# Substitutions at the interface of a nanobody and a SnoaL-like polyketide cyclase

The target is a SnoaL-like polyketide cyclase from Burkholderia: MEDTMIAVVRSLYTDVFDTGNCPAVNNHYHDDAVCHFNGKDLSVESLKSSMRDFVAAHSDIRTTIESVFASGDRTFARLVRDVTEKESGRSRRINIMVEKRFVGDKVKELWFMVDDDQYRNTWAR

The starting binder is a nanobody (VHH) of 115 residues: QLQLVESGGGLVQAGGSMRLSCAASRNLDNFYVGWHRQAPGKQRELVAKIEDDDTNYADSVKGRFTISRDNTKNTVYLQMNSLKVEDTAVYYCAAQPEIFFVLYWGQGTQVTVSS

Co-folded model of the target and the binder:
Amino acid sequence: MEDTMIAVVRSLYTDVFDTGNCPAVNNHYHDDAVCHFNGKDLSVESLKSSMRDFVAAHSDIRTTIESVFASGDRTFARLVRDVTEKESGRSRRINIMVEKRFVGDKVKELWFMVDDDQYRNTWAR
Amino acid sequence: QLQLVESGGGLVQAGGSMRLSCAASRNLDNFYVGWHRQAPGKQRELVAKIEDDDTNYADSVKGRFTISRDNTKNTVYLQMNSLKVEDTAVYYCAAQPEIFFVLYWGQGTQVTVSS
Repeated sequence: MEDTMIAVVRSLYTDVFDTGNCPAVNNHYHDDAVCHFNGKDLSVESLKSSMRDFVAAHSDIRTTIESVFASGDRTFARLVRDVTEKESGRSRRINIMVEKRFVGDKVKELWFMVDDDQYRNTWAR
Repeated sequence: QLQLVESGGGLVQAGGSMRLSCAASRNLDNFYVGWHRQAPGKQRELVAKIEDDDTNYADSVKGRFTISRDNTKNTVYLQMNSLKVEDTAVYYCAAQPEIFFVLYWGQGTQVTVSS
């Protein structure tokens, strides 16, 4: 059970996000899964749309899982994502913490906390 | 992908008013939206933004500029009043999804304020 959930987490970040294989997200998320991003509630459709935009705008996407563990029906992961912006050629590093709750072998709910300093500096200033 | 197209720029006398529009190629639900500007020889700077229901303005434009949006028309607006020569710049519409930090820019529209 816990080993299966950790395997799903590794697949999502190394095989789905890093390769841009967005349709494979459907294999791991319930249709009615809920995403919480920095305290904001989002649907799976919003998550998929934003993932497609992200993958389209970046090259050299590499997710490193710094730690991952499971307890009960939950996983916790600390990730570092390195990307290159296609338009500017600029590289940046994104720090991510994510909790996922599973029902069966699929994600039903997830909580992202994401820190992207370059975004904050450009957008906020 | 999201495309943003600005319109409404041009020449205006100091003390005048102008309204900029930004048409988006798709719905802007779950996007933060804003306006930036770049004067010749200066860095691009934030002018105004909307994050959810919160608006923020650069100090130099507070009380003179108003950002708004109409999500049913996929459009963002910047109403600029009491224009000054120092407001002369290329104005850029910007949008960013609330997740997966991707920042989209329009091509820009020139605003020129003459004394």

The site on the target includes a helical stretch from Ser46 to Ala57, strands carrying Phe37, Lys40, Leu42 and Val114, and a C-terminal helix bearing Tyr119, Thr122 and Trp123. The nanobody meets it mainly through CDR3, the third of its complementarity-determining regions. Residues are numbered sequentially along each chain, not by an antibody scheme.

All structures and binding outcomes here come from computation, not measurement. Each trial makes a substitution in the working design, the best design up to that point.

## CDR2 and the first half of CDR3

The first trial, E51I, replaces a CDR2 glutamate that hydrogen-bonds to target Trp123. The variant comes out level with the starting design in the prediction and is set aside. Isoleucine only grazes target Tyr119 and Trp123, which suggests that the hydrogen bond contributes little.

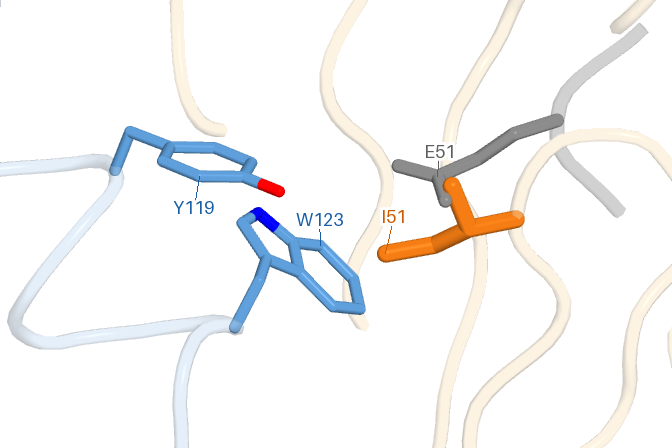
E51I beside target Tyr119 and Trp123, with the old side chain in gray, the new one in orange and target residues in blue. Each close-up shows one of several predicted models, with close polar atoms joined by dashes; only those that persist from model to model count as bonds in the text.

In CDR3, I99L changes an isoleucine resting against target Phe37, Leu42 and Ser50. The prediction is a tie, so Ile99 stays. Leucine loses Ser50 but keeps both hydrophobic partners, and an aliphatic side chain of the same size seems to serve about equally well.

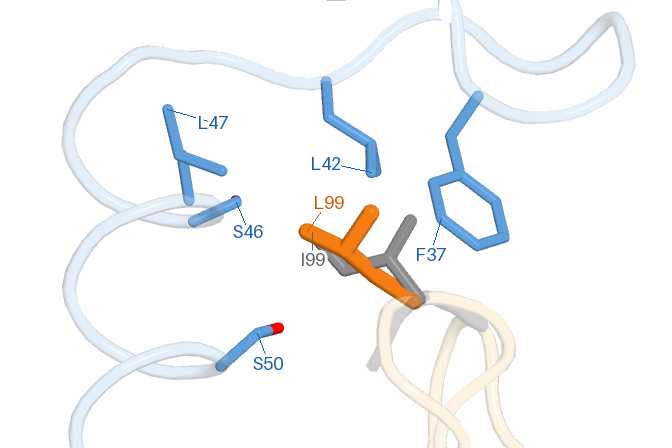
I99L among target Phe37, Leu42, Ser46, Leu47 and Ser50.

Q96R puts a positive charge in place of a binder glutamine that lies against target Tyr119. Neither version pulls ahead in the prediction, and glutamine is retained. Arginine reaches target Trp123 as well as Tyr119, but binder Phe101 loses contact with target Phe37, perhaps offsetting the gain.

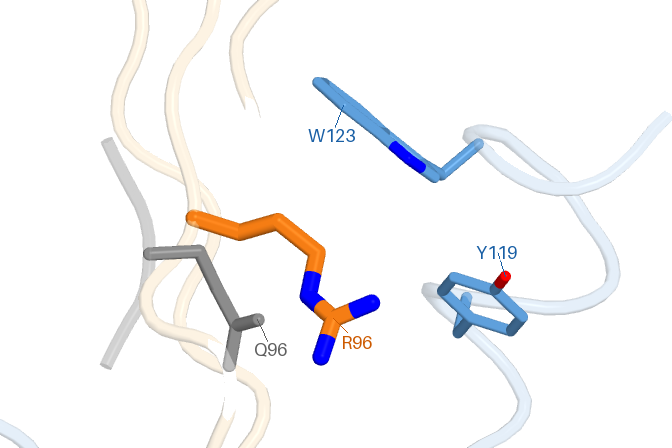
Q96R next to target Tyr119 and Trp123.

Binder Pro97 has no steady contact with the target, and P97R exchanges it for arginine. This design comes out ahead in the prediction and becomes the working design. Arg97 hydrogen-bonds to target Ser49 and Ser50 and forms a salt bridge with Asp53. Its long, charged side chain probably suits this polar helix face, although removing proline may also relax the loop.

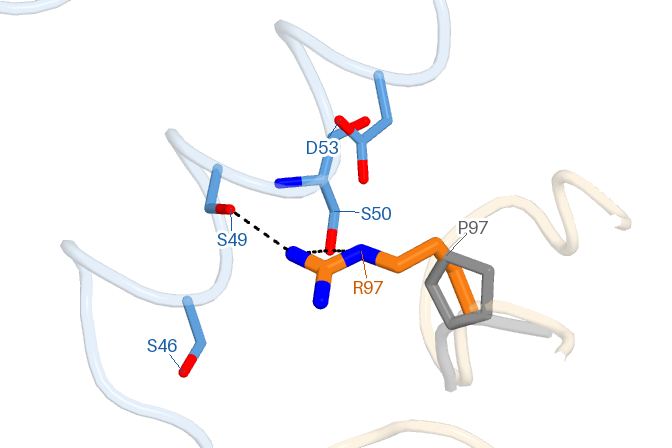
P97R facing target Ser46, Ser49, Ser50 and Asp53.

Binder Gln96 now touches and hydrogen-bonds to target Trp123, and Q96Y makes it aromatic. The two designs finish even in the prediction, leaving Gln96 in place. Tyrosine spreads over target Gln118, Tyr119 and Trp123, but the broader contact may only compensate for the glutamine's hydrogen bond.

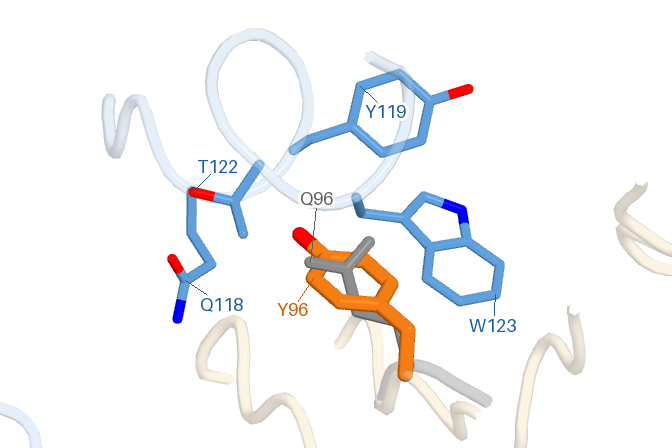
Q96Y with target Gln118, Tyr119, Thr122 and Trp123.

E98I removes a binder glutamate that lies along target Lys40 and forms a salt bridge with it. The prediction puts the variant ahead, and Ile98 is carried forward with Arg97. Isoleucine still contacts Lys40, while binder Val102 and Tyr104 gain contacts with target Asp53. A plausible reading is that covering the lysine's hydrocarbon stem is worth more here than pairing with its charge, which binder Asp52 already does.

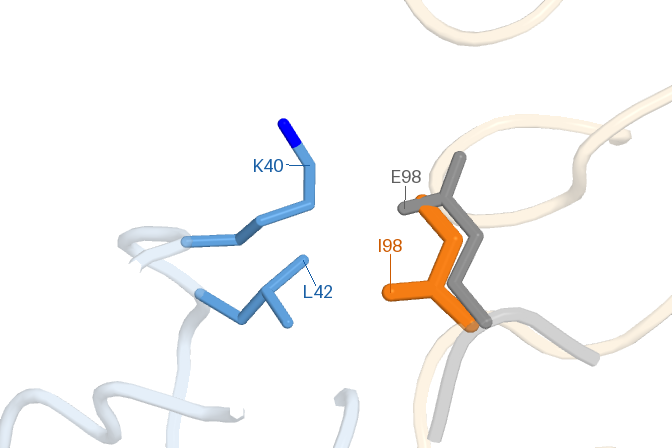
E98I beside target Lys40 and Leu42.

## The CDR3 tip and its flanks

F101G strips away a binder ring that contacts target Phe37, Val114, Asp116 and Tyr119. It comes out behind the working design in the prediction. Glycine only brushes target Gln118, and new framework contacts with the target's C-terminal end apparently cannot make up for the vacated space and a more flexible loop.

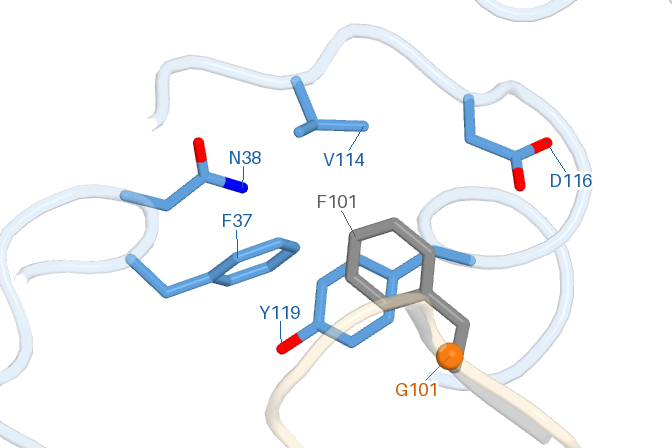
F101G amid target Phe37, Val114, Asp116 and Tyr119.

Q96R is tried again, now alongside Arg97 and Ile98, replacing a glutamine hydrogen-bonded to target Trp123. This time it falls behind in the prediction. Arginine again lies against target Tyr119 and Trp123, but the glutamine's hydrogen bond is gone, as is the one from binder Tyr104 to target Asp53. Adjacent arginines may unsettle the loop, which would explain why a previously neutral substitution now carries a cost.

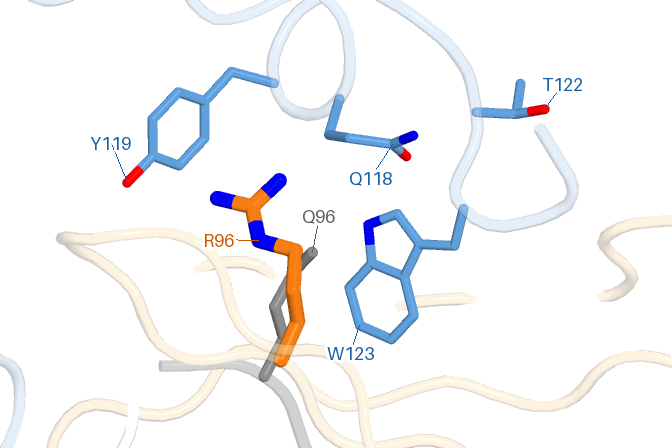
Q96R with target Gln118, Tyr119, Thr122 and Trp123.

With I98Q, the binder isoleucine on target Lys40 becomes polar but uncharged. The prediction places it behind. Glutamine touches the same lysine, so the contacts do not explain the difference, though the result fits a preference for a nonpolar side chain here.

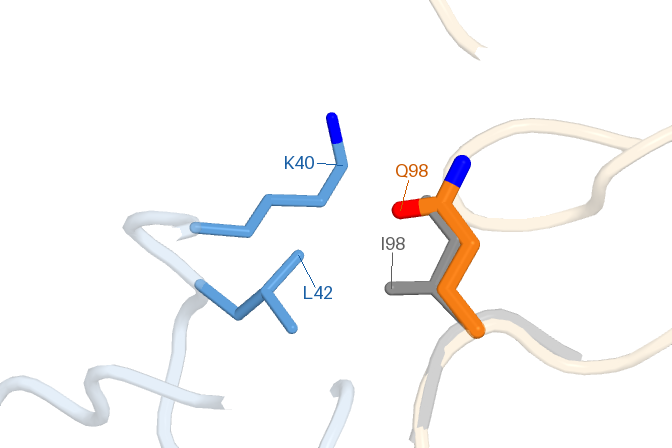
I98Q near target Lys40 and Leu42.

Binder Ile99 now sits among target Phe37, Leu42, Ser46, Leu47 and Ser50, where I99N introduces an amide. The variant comes out far behind in the prediction. Asparagine keeps Phe37 and Leu42 and hydrogen-bonds to Ser50, but loses Ser46 and Leu47. That bond probably cannot repay the cost of taking a polar group out of water and into largely hydrophobic surroundings.

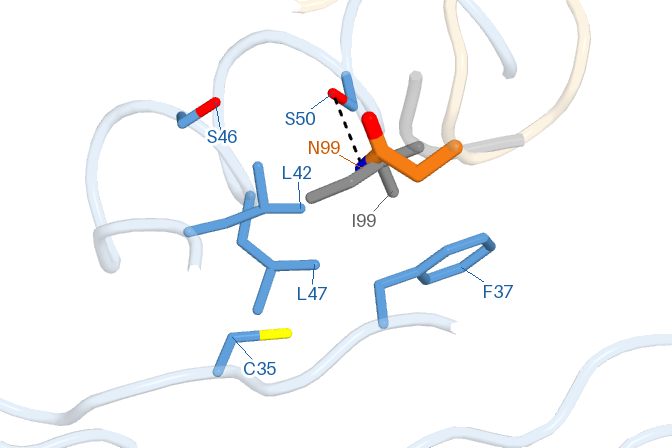
I99N surrounded by target Phe37, Leu42, Ser46, Leu47 and Ser50.

F101D places an acid where the binder ring meets target Phe37, Val114, Asp116 and Tyr119. In the prediction it trails far behind the working design. Aspartate forms a salt bridge with target Arg92 but gives up all the ring's contacts. Lost packing is a likely cause, perhaps compounded by a negative charge near target Asp116.

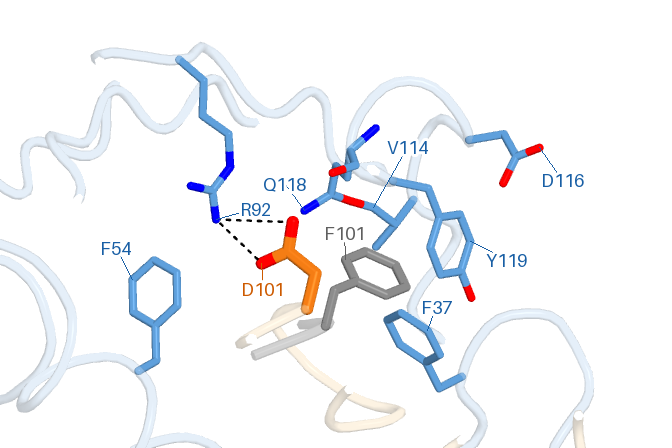
F101D with target Phe37, Arg92, Val114, Asp116 and Tyr119.

I99V trims one carbon from the binder side chain that spans target Phe37, Leu42, Ser46, Leu47 and Ser50. Valine comes out behind in the prediction. It no longer reaches Ser46 or Leu47. Taken with leucine and asparagine, this suggests that the position needs both a nonpolar character and enough volume.

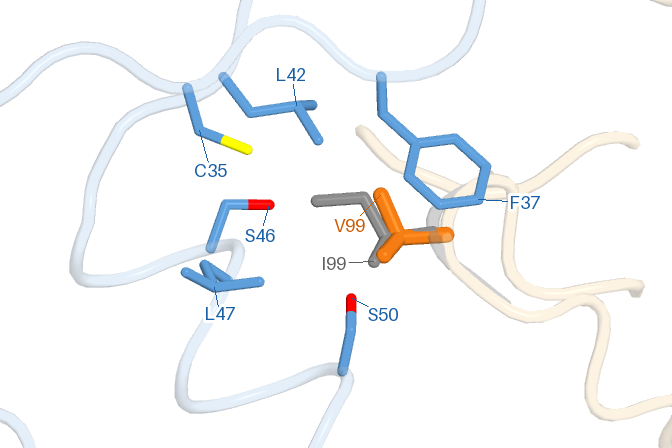
I99V among target Phe37, Leu42, Ser46, Leu47 and Ser50.

Binder Phe100 nestles among the target's Phe37, Phe54, Ile96, Phe112 and Val114, and F100I makes it aliphatic. The prediction leaves this design far behind. Isoleucine keeps only Phe54 of those partners, lying instead against target Ser50 and Asp53, with a backbone hydrogen bond to target Arg92. The shorter, branched side chain seems unable to fill the hydrophobic pocket as the ring does.

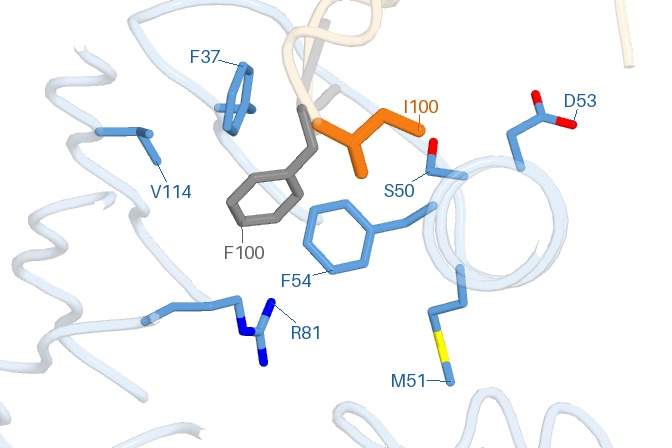
F100I with target Phe37, Ser50, Asp53, Phe54 and Val114.

V102M lengthens a binder residue in contact with target Asp53, Phe54 and Ala57. It too ends up far behind in the prediction. Methionine retains Phe54 and Ala57 but loses Asp53, a modest change that hardly explains so large an effect. The compact, branched valine may help to hold the loop's shape.

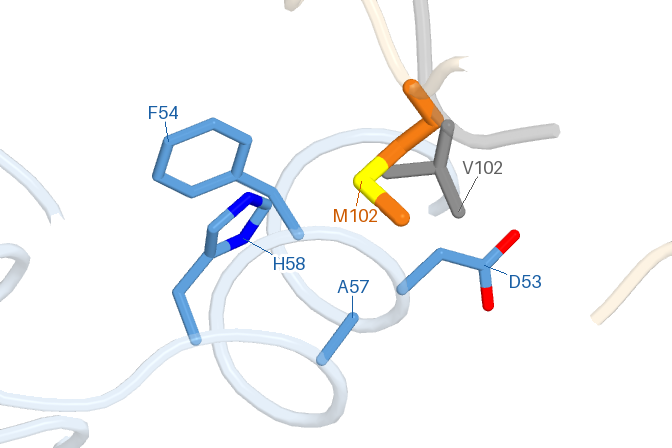
V102M against target Asp53, Phe54, Ala57 and His58.

I98F sets an aromatic ring where the binder isoleucine meets target Lys40. The variant comes out behind in the prediction. Phenylalanine touches target Leu42 as well as Lys40, while binder Val102 loses target Ala57. Hydrophobicity alone seems insufficient at this position, and the extra bulk may shift the loop.

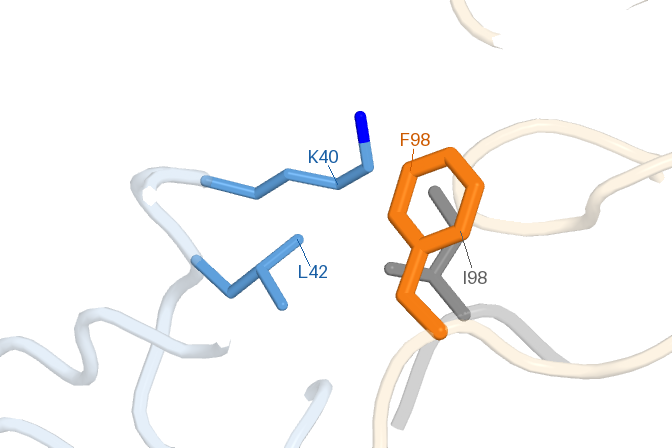
I98F alongside target Lys40 and Leu42.

F101L offers an aliphatic side chain in place of the binder ring on target Phe37, Val114, Asp116 and Tyr119. The prediction ranks it behind, so the working design still differs from the start only by Arg97 and Ile98. Leucine keeps Phe37 and Asp116 but misses Val114 and Tyr119, suggesting that it takes a broad ring to span this patch.

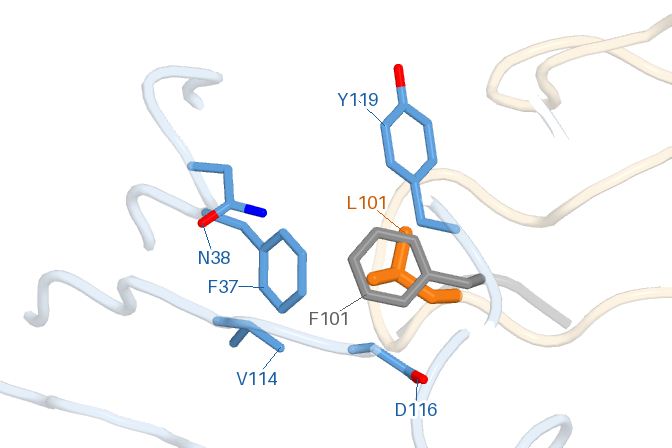
F101L amid target Phe37, Val114, Asp116 and Tyr119.

## CDR1 and the edges of the site

G34L adds a side chain at a binder glycine that makes only glancing contact with target Trp123. It comes out level in the prediction and is not adopted. Leucine rests on target Thr122 and Trp123, but binder His36 and Ala94 lose touch with that tryptophan, so the substitution appears to trade one set of contacts for another.

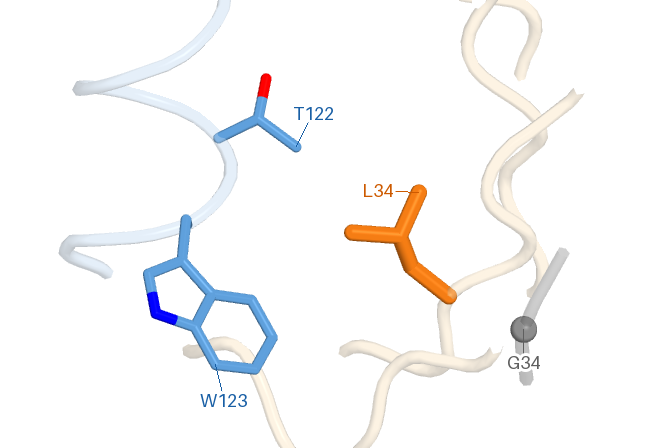
G34L next to target Thr122 and Trp123.

Binder Asn30 hydrogen-bonds to target Ser46, and N30R makes it long and positively charged. This variant drops behind in the prediction. Arginine lies against target Leu42 without the hydrogen bond, and binder Arg97 loses some contact with target Ser49. The new side chain may be too long to engage Ser46, or unwelcome near another arginine.

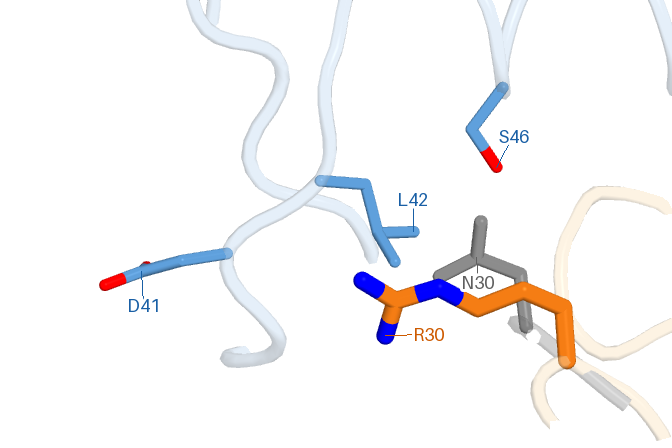
N30R near target Asp41, Leu42 and Ser46.

N30D replaces the same asparagine, hydrogen-bonded to target Ser46, with an acid of similar shape. It comes out ahead in the prediction and is kept. Aspartate preserves the hydrogen bond and also fits snugly against the serine. A carboxylate is probably a better acceptor for the hydroxyl, and its charge may complement binder Arg97 on the same target helix.

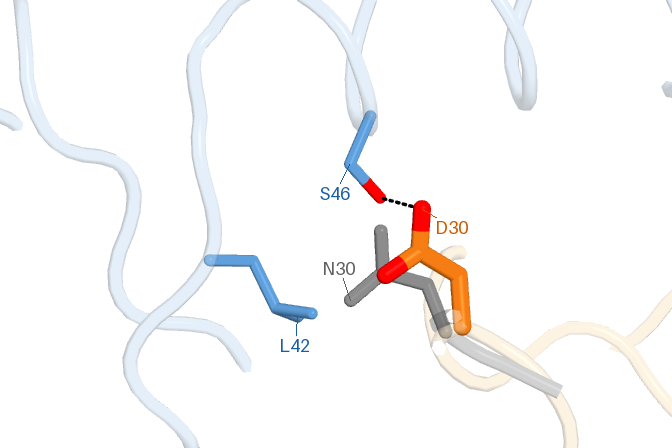
N30D beside target Leu42 and Ser46.

## The assembled interface

The best design overall carries N30D, P97R and E98I. It comes out far ahead of the starting nanobody in the prediction, and its interface is modelled with confidence.

Its sequence is: QLQLVESGGGLVQAGGSMRLSCAASRNLDDFYVGWHRQAPGKQRELVAKIEDDDTNYADSVKGRFTISRDNTKNTVYLQMNSLKVEDTAVYYCAAQRIIFFVLYWGQGTQVTVSS

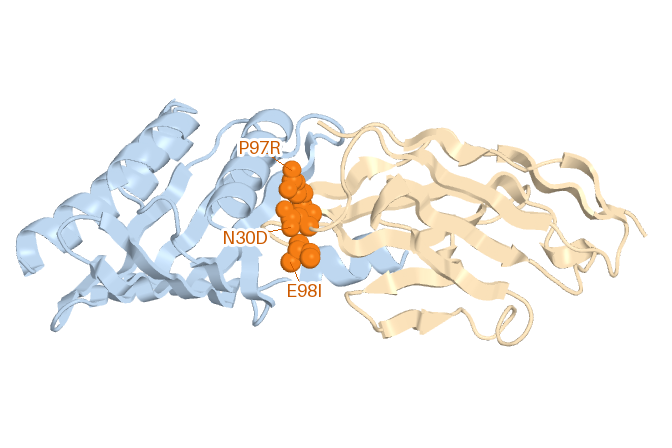
The whole final complex, with the target in pale blue, the binder in pale orange and the side chains that differ from the start as orange spheres.

Against this target, the predictions favor a closely fitted hydrophobic CDR3 tip. Binder position 99 calls for an aliphatic side chain the size of isoleucine or leucine against target Phe37 and Leu42. Phenylalanine is favored at 100, in the pocket lined by target Phe37, Phe54, Ile96, Phe112 and Val114, and at 101, where it reaches across to target Tyr119. Compact valine suits position 102.

Around this core, the predictions favor arginine at binder position 97 for target Ser49, Ser50 and Asp53, aspartate at 30 for target Ser46, and a medium-sized nonpolar residue at 98 along target Lys40, whose charge is met by binder Asp52. The substitutions tried around target Trp123, at binder positions 34, 51 and 96, bring no predicted gain.

The changes to avoid, by the same predictions, are smaller or polar side chains at binder positions 99 and 101, isoleucine at 100, methionine at 102, polar or aromatic residues at 98, and arginine at 30 or, once Arg97 and Ile98 are present, at 96.